Q: The target is an endonuclease from Wellingtonvirus, with this sequence: MFANSVVSAETLTFFQTRTSKQLAEGGVIDIPMVPVIEAFAQLPSIATVLCCAGHVRVENGKRRTRTPHHIMFVVDANGYKTLERLYCLWQETEHADAVMLSVSRLLHMRESGFKGYYPIWKFQFTQRPEPEVIERLCRTWVKIAKTCKE

The starting binder is: MKKLNLPKNVLFIIELIRPDGKKAIVFVDLEKKEVIMRGYGLSPKEMKEEKKIVKEFLEELFGEEWAKLVKVE

Predicted structure:
Amino acid sequence: MFANSVVSAETLTFFQTRTSKQLAEGGVIDIPMVPVIEAFAQLPSIATVLCCAGHVRVENGKRRTRTPHHIMFVVDANGYKTLERLYCLWQETEHADAVMLSVSRLLHMRESGFKGYYPIWKFQFTQRPEPEVIERLCRTWVKIAKTCKE
Amino acid sequence: MKKLNLPKNVLFIIELIRPDGKKAIVFVDLEKKEVIMRGYGLSPKEMKEEKKIVKEFLEELFGEEWAKLVKVE
């Protein structure tokens, strides 16, 4: 039946387990993202792959995005509804024009302890990730994830 | 039956990235019902291959009528 955009239950469990280890051990997930990924982990049929709070760099006196605020994740076949609801909830916020949703088929997962093509979903934000922007996005993420869990 | 029901004001992106770094990027505008596909490093034959996959993604996510909308730039 498809699925160009979802992973197997086995692959989902792999990433859920990996995320649980990262949260327990520390040092991998950016500190501001920890409560976000904890809340995200409670959602059905979705699992984080990578995330970043965001980084700014200064180049010739200009502040620009080095790495946008983002969460990369996988869903299984039951996860389309979770994904829809997450996105729709973001559309009800002041960040509606800044949130982007994408799906990629990417091979570069070898370094993260698994091989192959996985359809990787991403929420990414176009705002320059200044510290106050990161704080607002992370707070909003926690609210959205908790609402979506209900 | 489509798998994903998103608000129409969304710009959605599909990326198909080959092991050698060649890629196709697809911009889906749900409000305007426009689908723009751009290839980076792909030969005409490779673009045809990626376009077929793009159409499968669109059918799966949004419904079969979306596959007809692909415009290569």

A: Every structure and binding effect here comes from computer prediction, with nothing measured.

Q: The first trial is Lys3→Tyr/Ile14→Phe. The binder's Lys3 rests on target Tyr80, and its Ile14 on target Val103. Would it bind better or worse?

A: Worse, apparently, and the prediction finds no reliable binding position. An aromatic ring may crowd the strand at 14, but either replacement could be responsible.

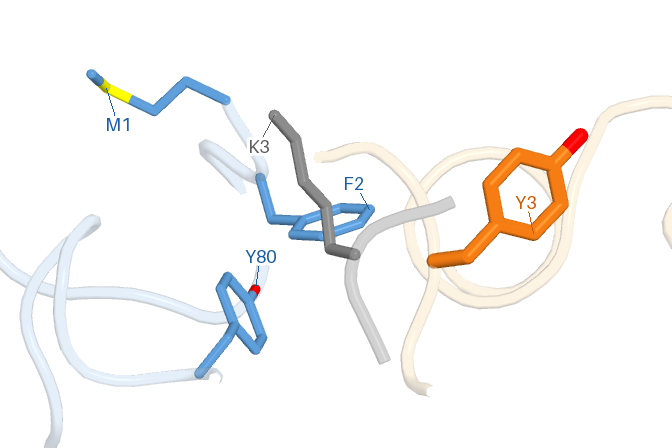
Lys3→Tyr near target Met1, Phe2 and Tyr80, with the old side chain gray, the new one orange and target residues blue. Dashes in these pictures mark polar contacts in a single prediction; the discussion ignores those that don't recur across predictions.

Q: Should I prioritize Leu6→Phe/Glu15→Lys? Leu6 touches target Tyr87 and Leu101. Glu15 hydrogen-bonds to target Ser104 and pairs its backbone with target Val103 and Arg105.

A: No, predicted binding falls. Phe6 keeps both contacts. Lys15 keeps the backbone pairing but loses the Ser104 bond and puts a positive charge near target Lys122, which makes it the likelier cause.

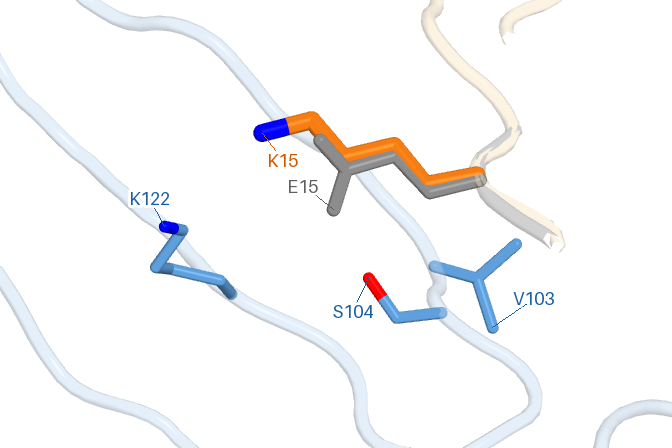
Glu15→Lys beside target Val103, Ser104 and Lys122.

Q: Phe12 sits against target Leu101, Val103 and Trp121, while Arg18 grazes target Tyr117. Is my colleague right that Phe12→Gln/Arg18→Tyr binds more poorly than the incumbent, our best design so far?

A: Yes, it is predicted to bind far more poorly, with no dependable placement. A polar amide probably suits that hydrophobic patch badly, though Tyr18 may contribute.

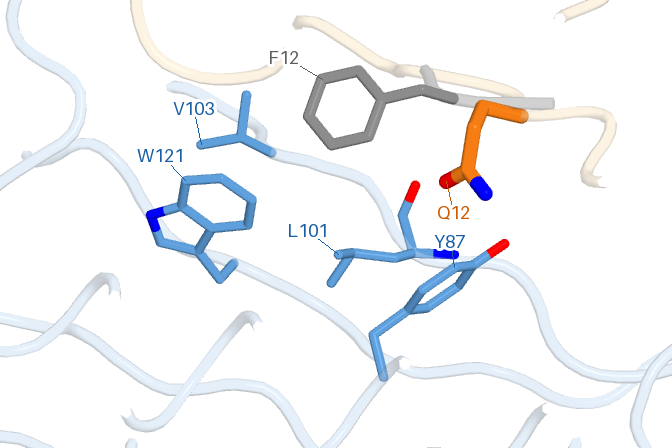
Phe12→Gln among target Tyr87, Leu101, Val103 and Trp121.

Q: After Ile14→Leu alone, at the contact with target Val103, how well does the binder bind?

A: About as well as before, by prediction. Leu14 still meets Val103, and binder Glu60 gains a hydrogen bond to target Asn4. The similarly sized aliphatic side chains seem interchangeable here, and the starting design stays.

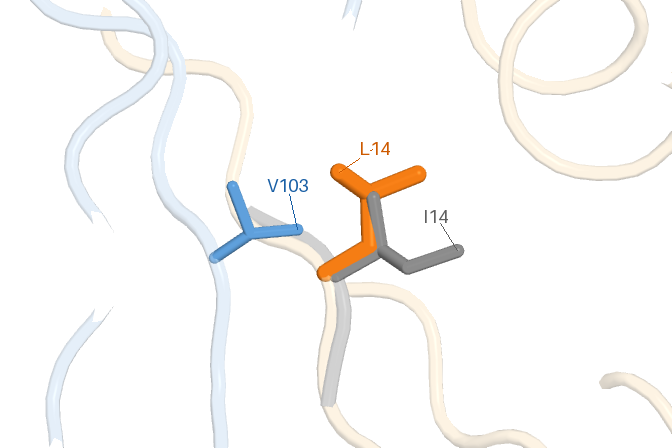
Ile14→Leu against target Val103.

Q: Briefly: Ile14→Trp/Phe57→Val and binding? Ile14 touches target Val103, and Phe57, on the binder's helix, covers target Asn4, Ser5, Val103 and Arg105.

A: It badly impairs predicted binding, leaving no convincing complex. Tryptophan may be too bulky for the strand, or valine too short to reach from the helix.

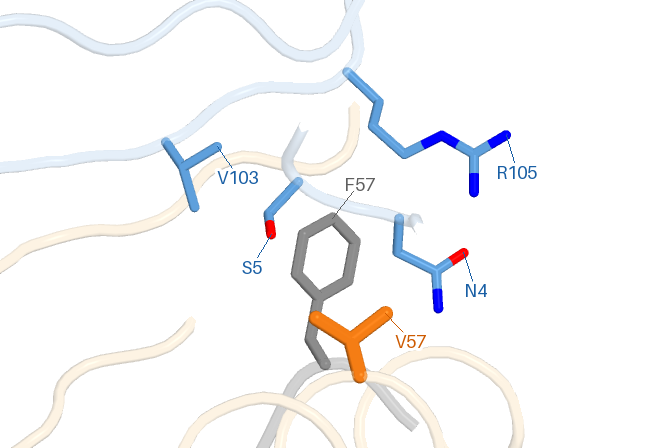
Phe57→Val, laid onto the earlier design's pose, with target Asn4, Ser5, Val103 and Arg105.

Q: Describe how Phe12→Leu/Glu56→Thr binds compared with the incumbent. Phe12 lies on target Leu101, Val103 and Trp121, and Glu56 only brushes target Asn4.

A: It is predicted to bind more tightly and becomes the incumbent. Leu12 keeps Leu101 but loses the other two, and Thr56 still just brushes Asn4. The contacts don't explain the gain, though they suggest position 12 needs no ring.

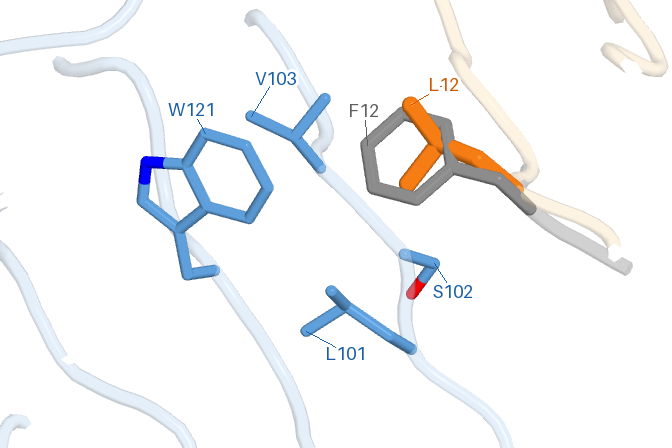
Phe12→Leu near target Leu101, Ser102, Val103 and Trp121.

Q: Would binding be better or worse after Glu15→Val/Thr56→Glu? Glu15 bonds to target Ser104 within the paired strand, and Thr56 is at the fringe of target Asn4.

A: Far worse in the prediction, with no trustworthy arrangement. The starting design bound in the model with Glu56, so suspicion falls on valine, whose side chain cannot hydrogen-bond to Ser104.

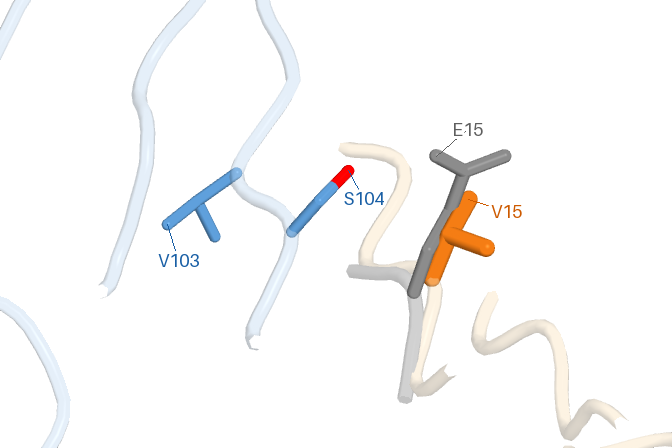
Glu15→Val, laid onto the earlier design's pose, beside target Val103 and Ser104.

Q: Leu11 hardly reaches target Leu101. Should I prioritize Leu11→Lys?

A: Yes, predicted binding rises, and this is the new incumbent. Lys11 is just as marginal a contact, and binder Phe57 loses its contact with target Ser5. Lysine may suit an exposed position better, but the contacts offer no explanation.

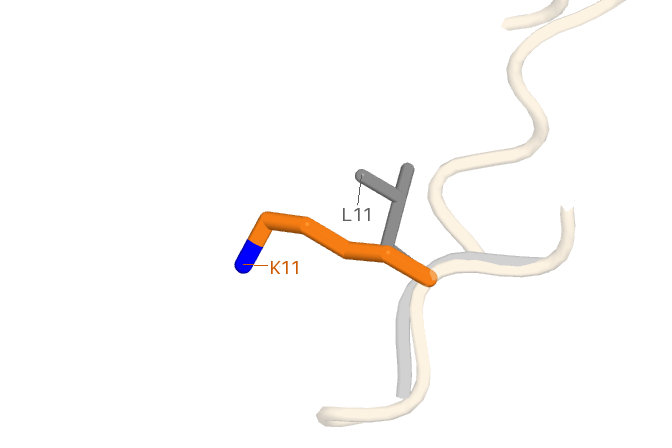
Leu11→Lys, with no target residue close enough to be drawn.

Q: Ile17 leans on target Leu106 and forms a backbone hydrogen bond with target Arg105. My colleague expects Ile17→Met to weaken binding. Is that so?

A: No, computed binding is comparable, and Ile17 stays. Met17 loses the backbone bond but still covers Leu106, so that hydrophobic contact may be enough at this end of the strand.

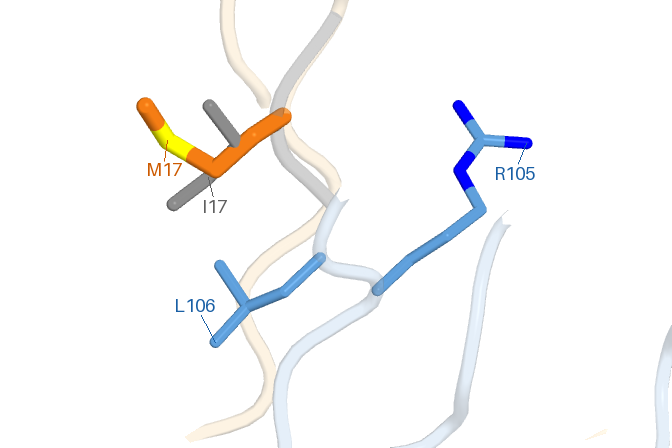
Ile17→Met beside target Arg105 and Leu106.

Q: How well does the binder bind after Ile13→Val/Ile14→Val? Ile13 touches target Ser102 and pairs its backbone with target Leu101 and Val103, while Ile14 rests on Val103.

A: Less well than before, the model suggests. All those contacts survive, but each valine is one carbon smaller, so the packing may be looser.

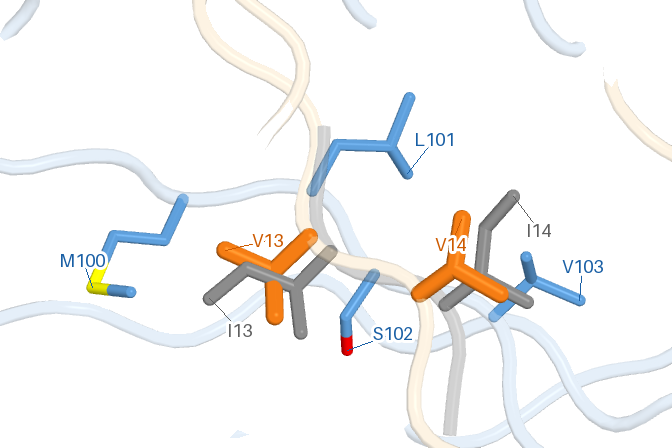
Ile13→Val/Ile14→Val along target Met100, Leu101, Ser102 and Val103.

Q: Val10 touches target Tyr87, and Thr56 skims target Asn4. What does Val10→Ile/Thr56→Ser do to binding?

A: It has essentially no predicted effect, so the incumbent stands. Ile10 keeps Tyr87. Binder Ser56 and Glu60 gain hydrogen bonds to Asn4, and binder Phe57 regains target Ser5. Such exposed bonds may add little, since water could supply them too.

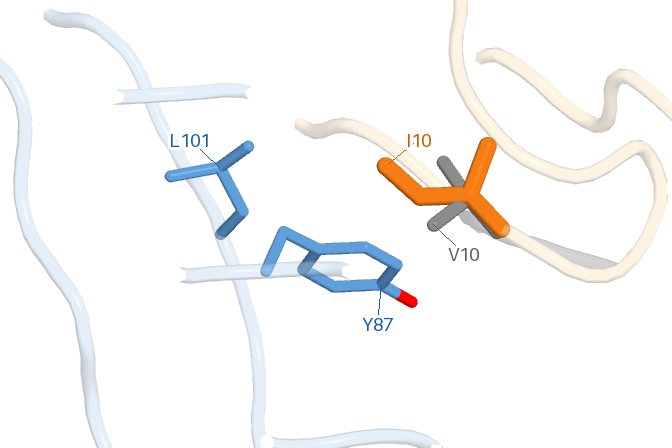
Val10→Ile near target Tyr87 and Leu101.

Q: Describe Lys3→Leu/Phe57→Tyr relative to the incumbent. Lys3 lies on target Tyr80, and Phe57 on target Asn4, Val103 and Arg105.

A: It is expected to bind more weakly. Leu3 keeps Tyr80, while Tyr57 bonds to the Asn4 backbone and trades Arg105 for target Ser5. Elsewhere, binder Pro7 leaves target Tyr87, Ile17 loses its backbone bond to Arg105, and Glu60 loses a bond to Ser5. Accommodating the hydroxyl may shift the whole binder.

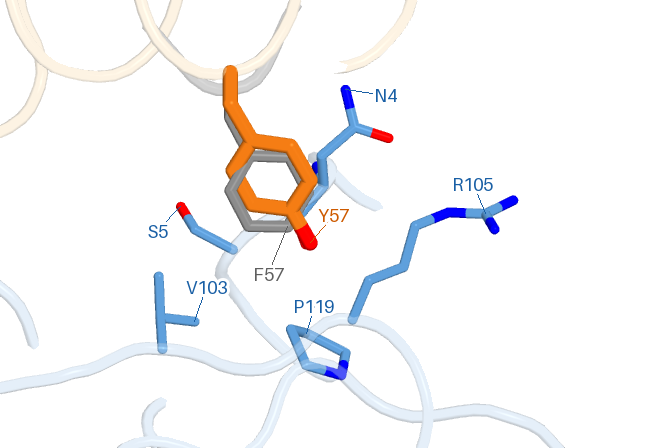
Phe57→Tyr among target Asn4, Ser5, Val103, Arg105 and Pro119.

Q: Leu6, in the binder's opening loop, presses on target Tyr87. Better or worse after Leu6→Ala?

A: Much worse by prediction, with no settled binding position. This replacement comes alone, so the loss belongs to position 6. A methyl group probably cannot fill the space against Tyr87 or hold the loop in place.

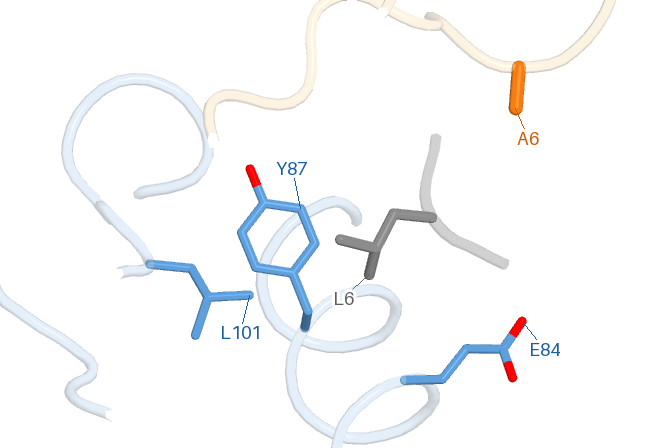
Leu6→Ala, laid onto the earlier design's pose, near target Glu84, Tyr87 and Leu101.

Q: Is Glu15→Asp/Ile17→Leu worth prioritizing? Glu15 hydrogen-bonds to target Ser104, Ile17 touches target Leu106, and both pair with the target's backbone.

A: No, modelled binding falls. Asp15 keeps its charge and backbone pairing but loses the Ser104 bond, probably for lack of reach, and Leu17 leaves Leu106. Binder Glu60 loses its bonds to target Ser5, and binder Leu61 leaves target Trp121. A new salt bridge from binder Glu50 to target Arg105 apparently cannot compensate.

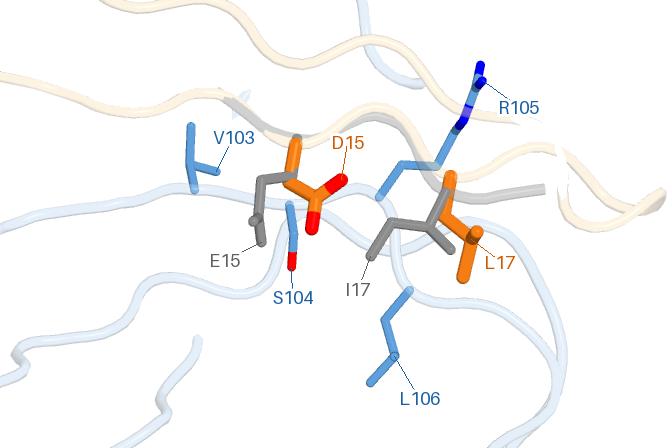
Glu15→Asp/Ile17→Leu along target Val103, Ser104, Arg105 and Leu106.

Q: Ile53 lightly touches target Asn4 and Arg105, and Leu61 sits on target Trp121. Does Ile53→Phe/Leu61→Tyr bind more poorly, as my colleague thinks?

A: The prediction sides with your colleague by a wide margin, and yields no credible complex. One or both rings may overfill the space between the binder's helix and the target.

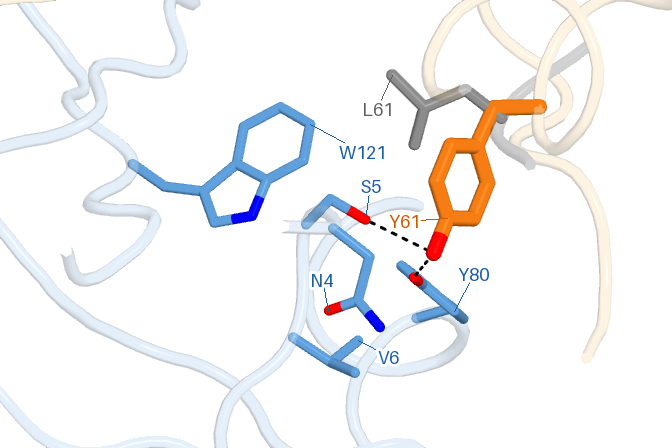
Leu61→Tyr near target Asn4, Ser5, Val6, Tyr80 and Trp121.

Q: Leu12 contacts target Leu101 and Ser102, while Ile17 contacts target Leu106 and the Arg105 backbone. How well does Leu12→Lys/Ile17→Val bind?

A: Far less well, according to the model. Lys12 only grazes Leu101, and Val17 only grazes Leu106 and loses the backbone bond, although binder Glu50 gains a salt bridge to Arg105. Putting a charge on the hydrophobic patch at 12 and shortening 17 probably both cost packing.

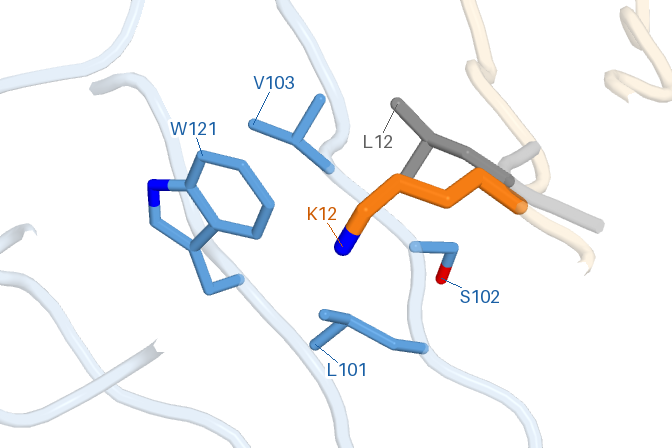
Leu12→Lys near target Leu101, Ser102, Val103 and Trp121.

Q: Briefly: Lys2→Glu/Asn5→Lys? The binder's Lys2 has no consistent contact, and its Asn5 backbone hydrogen-bonds to target Glu84.

A: It improves predicted binding and takes over as the incumbent. Lys5 keeps that bond and adds packing against Glu84, while Glu2 brushes target Tyr80 and Lys81. Each new charge lies near an opposite one, which may help even though no salt bridge appears.

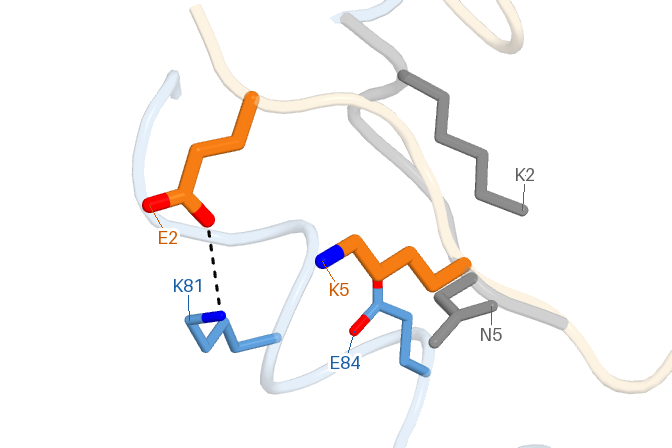
Lys2→Glu/Asn5→Lys facing target Lys81 and Glu84.

Q: Describe how Glu2→Gln/Lys5→Ala compares with the incumbent, where Glu2 skims target Tyr80 and Lys81, and Lys5 lies along target Glu84.

A: Its computed binding is weaker. Gln2 loses touch with Lys81, and Ala5 retains only the backbone bond to Glu84. That fits a benefit from matched charges, though lost packing could also explain it.

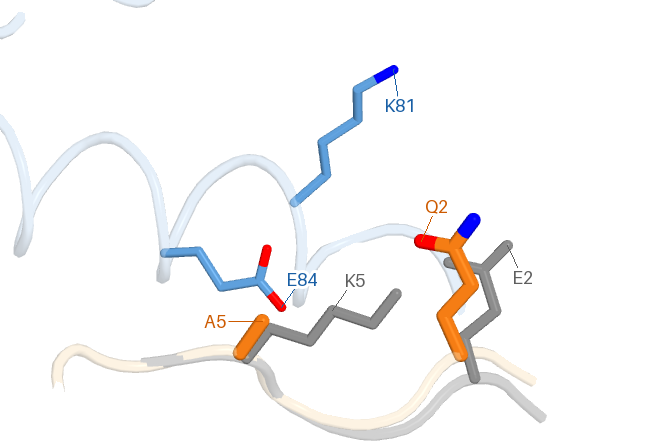
Glu2→Gln/Lys5→Ala facing target Lys81 and Glu84.

Q: Would binding be better or worse after Val10→Gly/Phe57→Met? Val10 rests on target Tyr87, and Phe57 on target Asn4, Ser5 and Val103.

A: Far better, the prediction says, so both are kept. Gly10 hardly touches Tyr87, and Met57 keeps only Asn4. Binder Pro19 leaves target Tyr117, and binder Glu60 loses its bonds to Ser5. However, the binder's Lys11 backbone now hydrogen-bonds to Tyr87, and its Leu12 reaches target Trp121. A more flexible loop and a slimmer helix side chain may let the strand settle, but their shares cannot be separated.

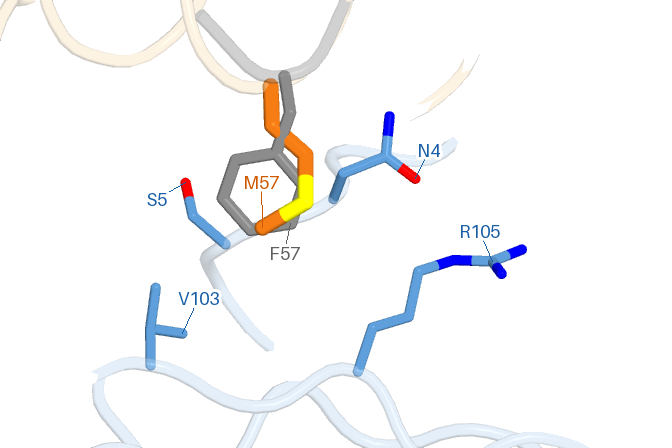
Phe57→Met near target Asn4, Ser5, Val103 and Arg105.

Q: Which design is best overall?

A: That one, with a confidently predicted interface and far better computed binding than the start. It carries Lys2→Glu/Asn5→Lys/Val10→Gly/Leu11→Lys/Phe12→Leu/Glu56→Thr/Phe57→Met.

Its sequence is: MEKLKLPKNGKLIIELIRPDGKKAIVFVDLEKKEVIMRGYGLSPKEMKEEKKIVKTMLEELFGEEWAKLVKVE

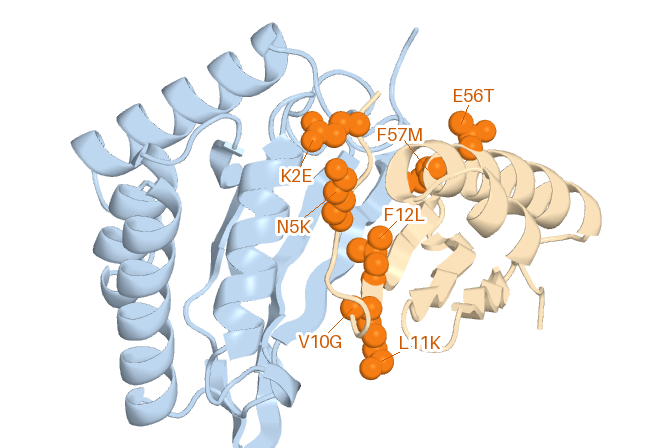
The final complex, with the target pale blue, the binder pale orange and side chains that differ from the start as orange spheres.

Q: What does this target want from a binder?

A: The predictions favor a strand whose backbone, at binder positions 13, 15 and 17, pairs with target Leu101, Val103 and Arg105. Along it they favor leucine at 12, isoleucine at 13, isoleucine or leucine at 14, glutamate at 15 to reach target Ser104, and isoleucine or methionine at 17 to cover target Leu106.

In the binder's loop, Leu4, Leu6 and Pro7 supply hydrophobic packing on the target helix from Tyr80 to Cys88, with Leu6 the clearest requirement. Glutamate at 2 and lysine at 5 complement that helix's charges, and lysine is preferred to leucine at 11. Glycine at 10 is favored together with methionine at 57. On the binder's helix, Glu60 bonds to target Asn4 and Leu61 covers target Trp121.

The predictions argue against alanine at 6. More tentatively, since these replacements come in pairs, they disfavor polar residues at 12, losing glutamate at 15, and aromatic rings at 14, 53 or 61. Extra hydrogen bonds or salt bridges alone are no guarantee of better predicted binding.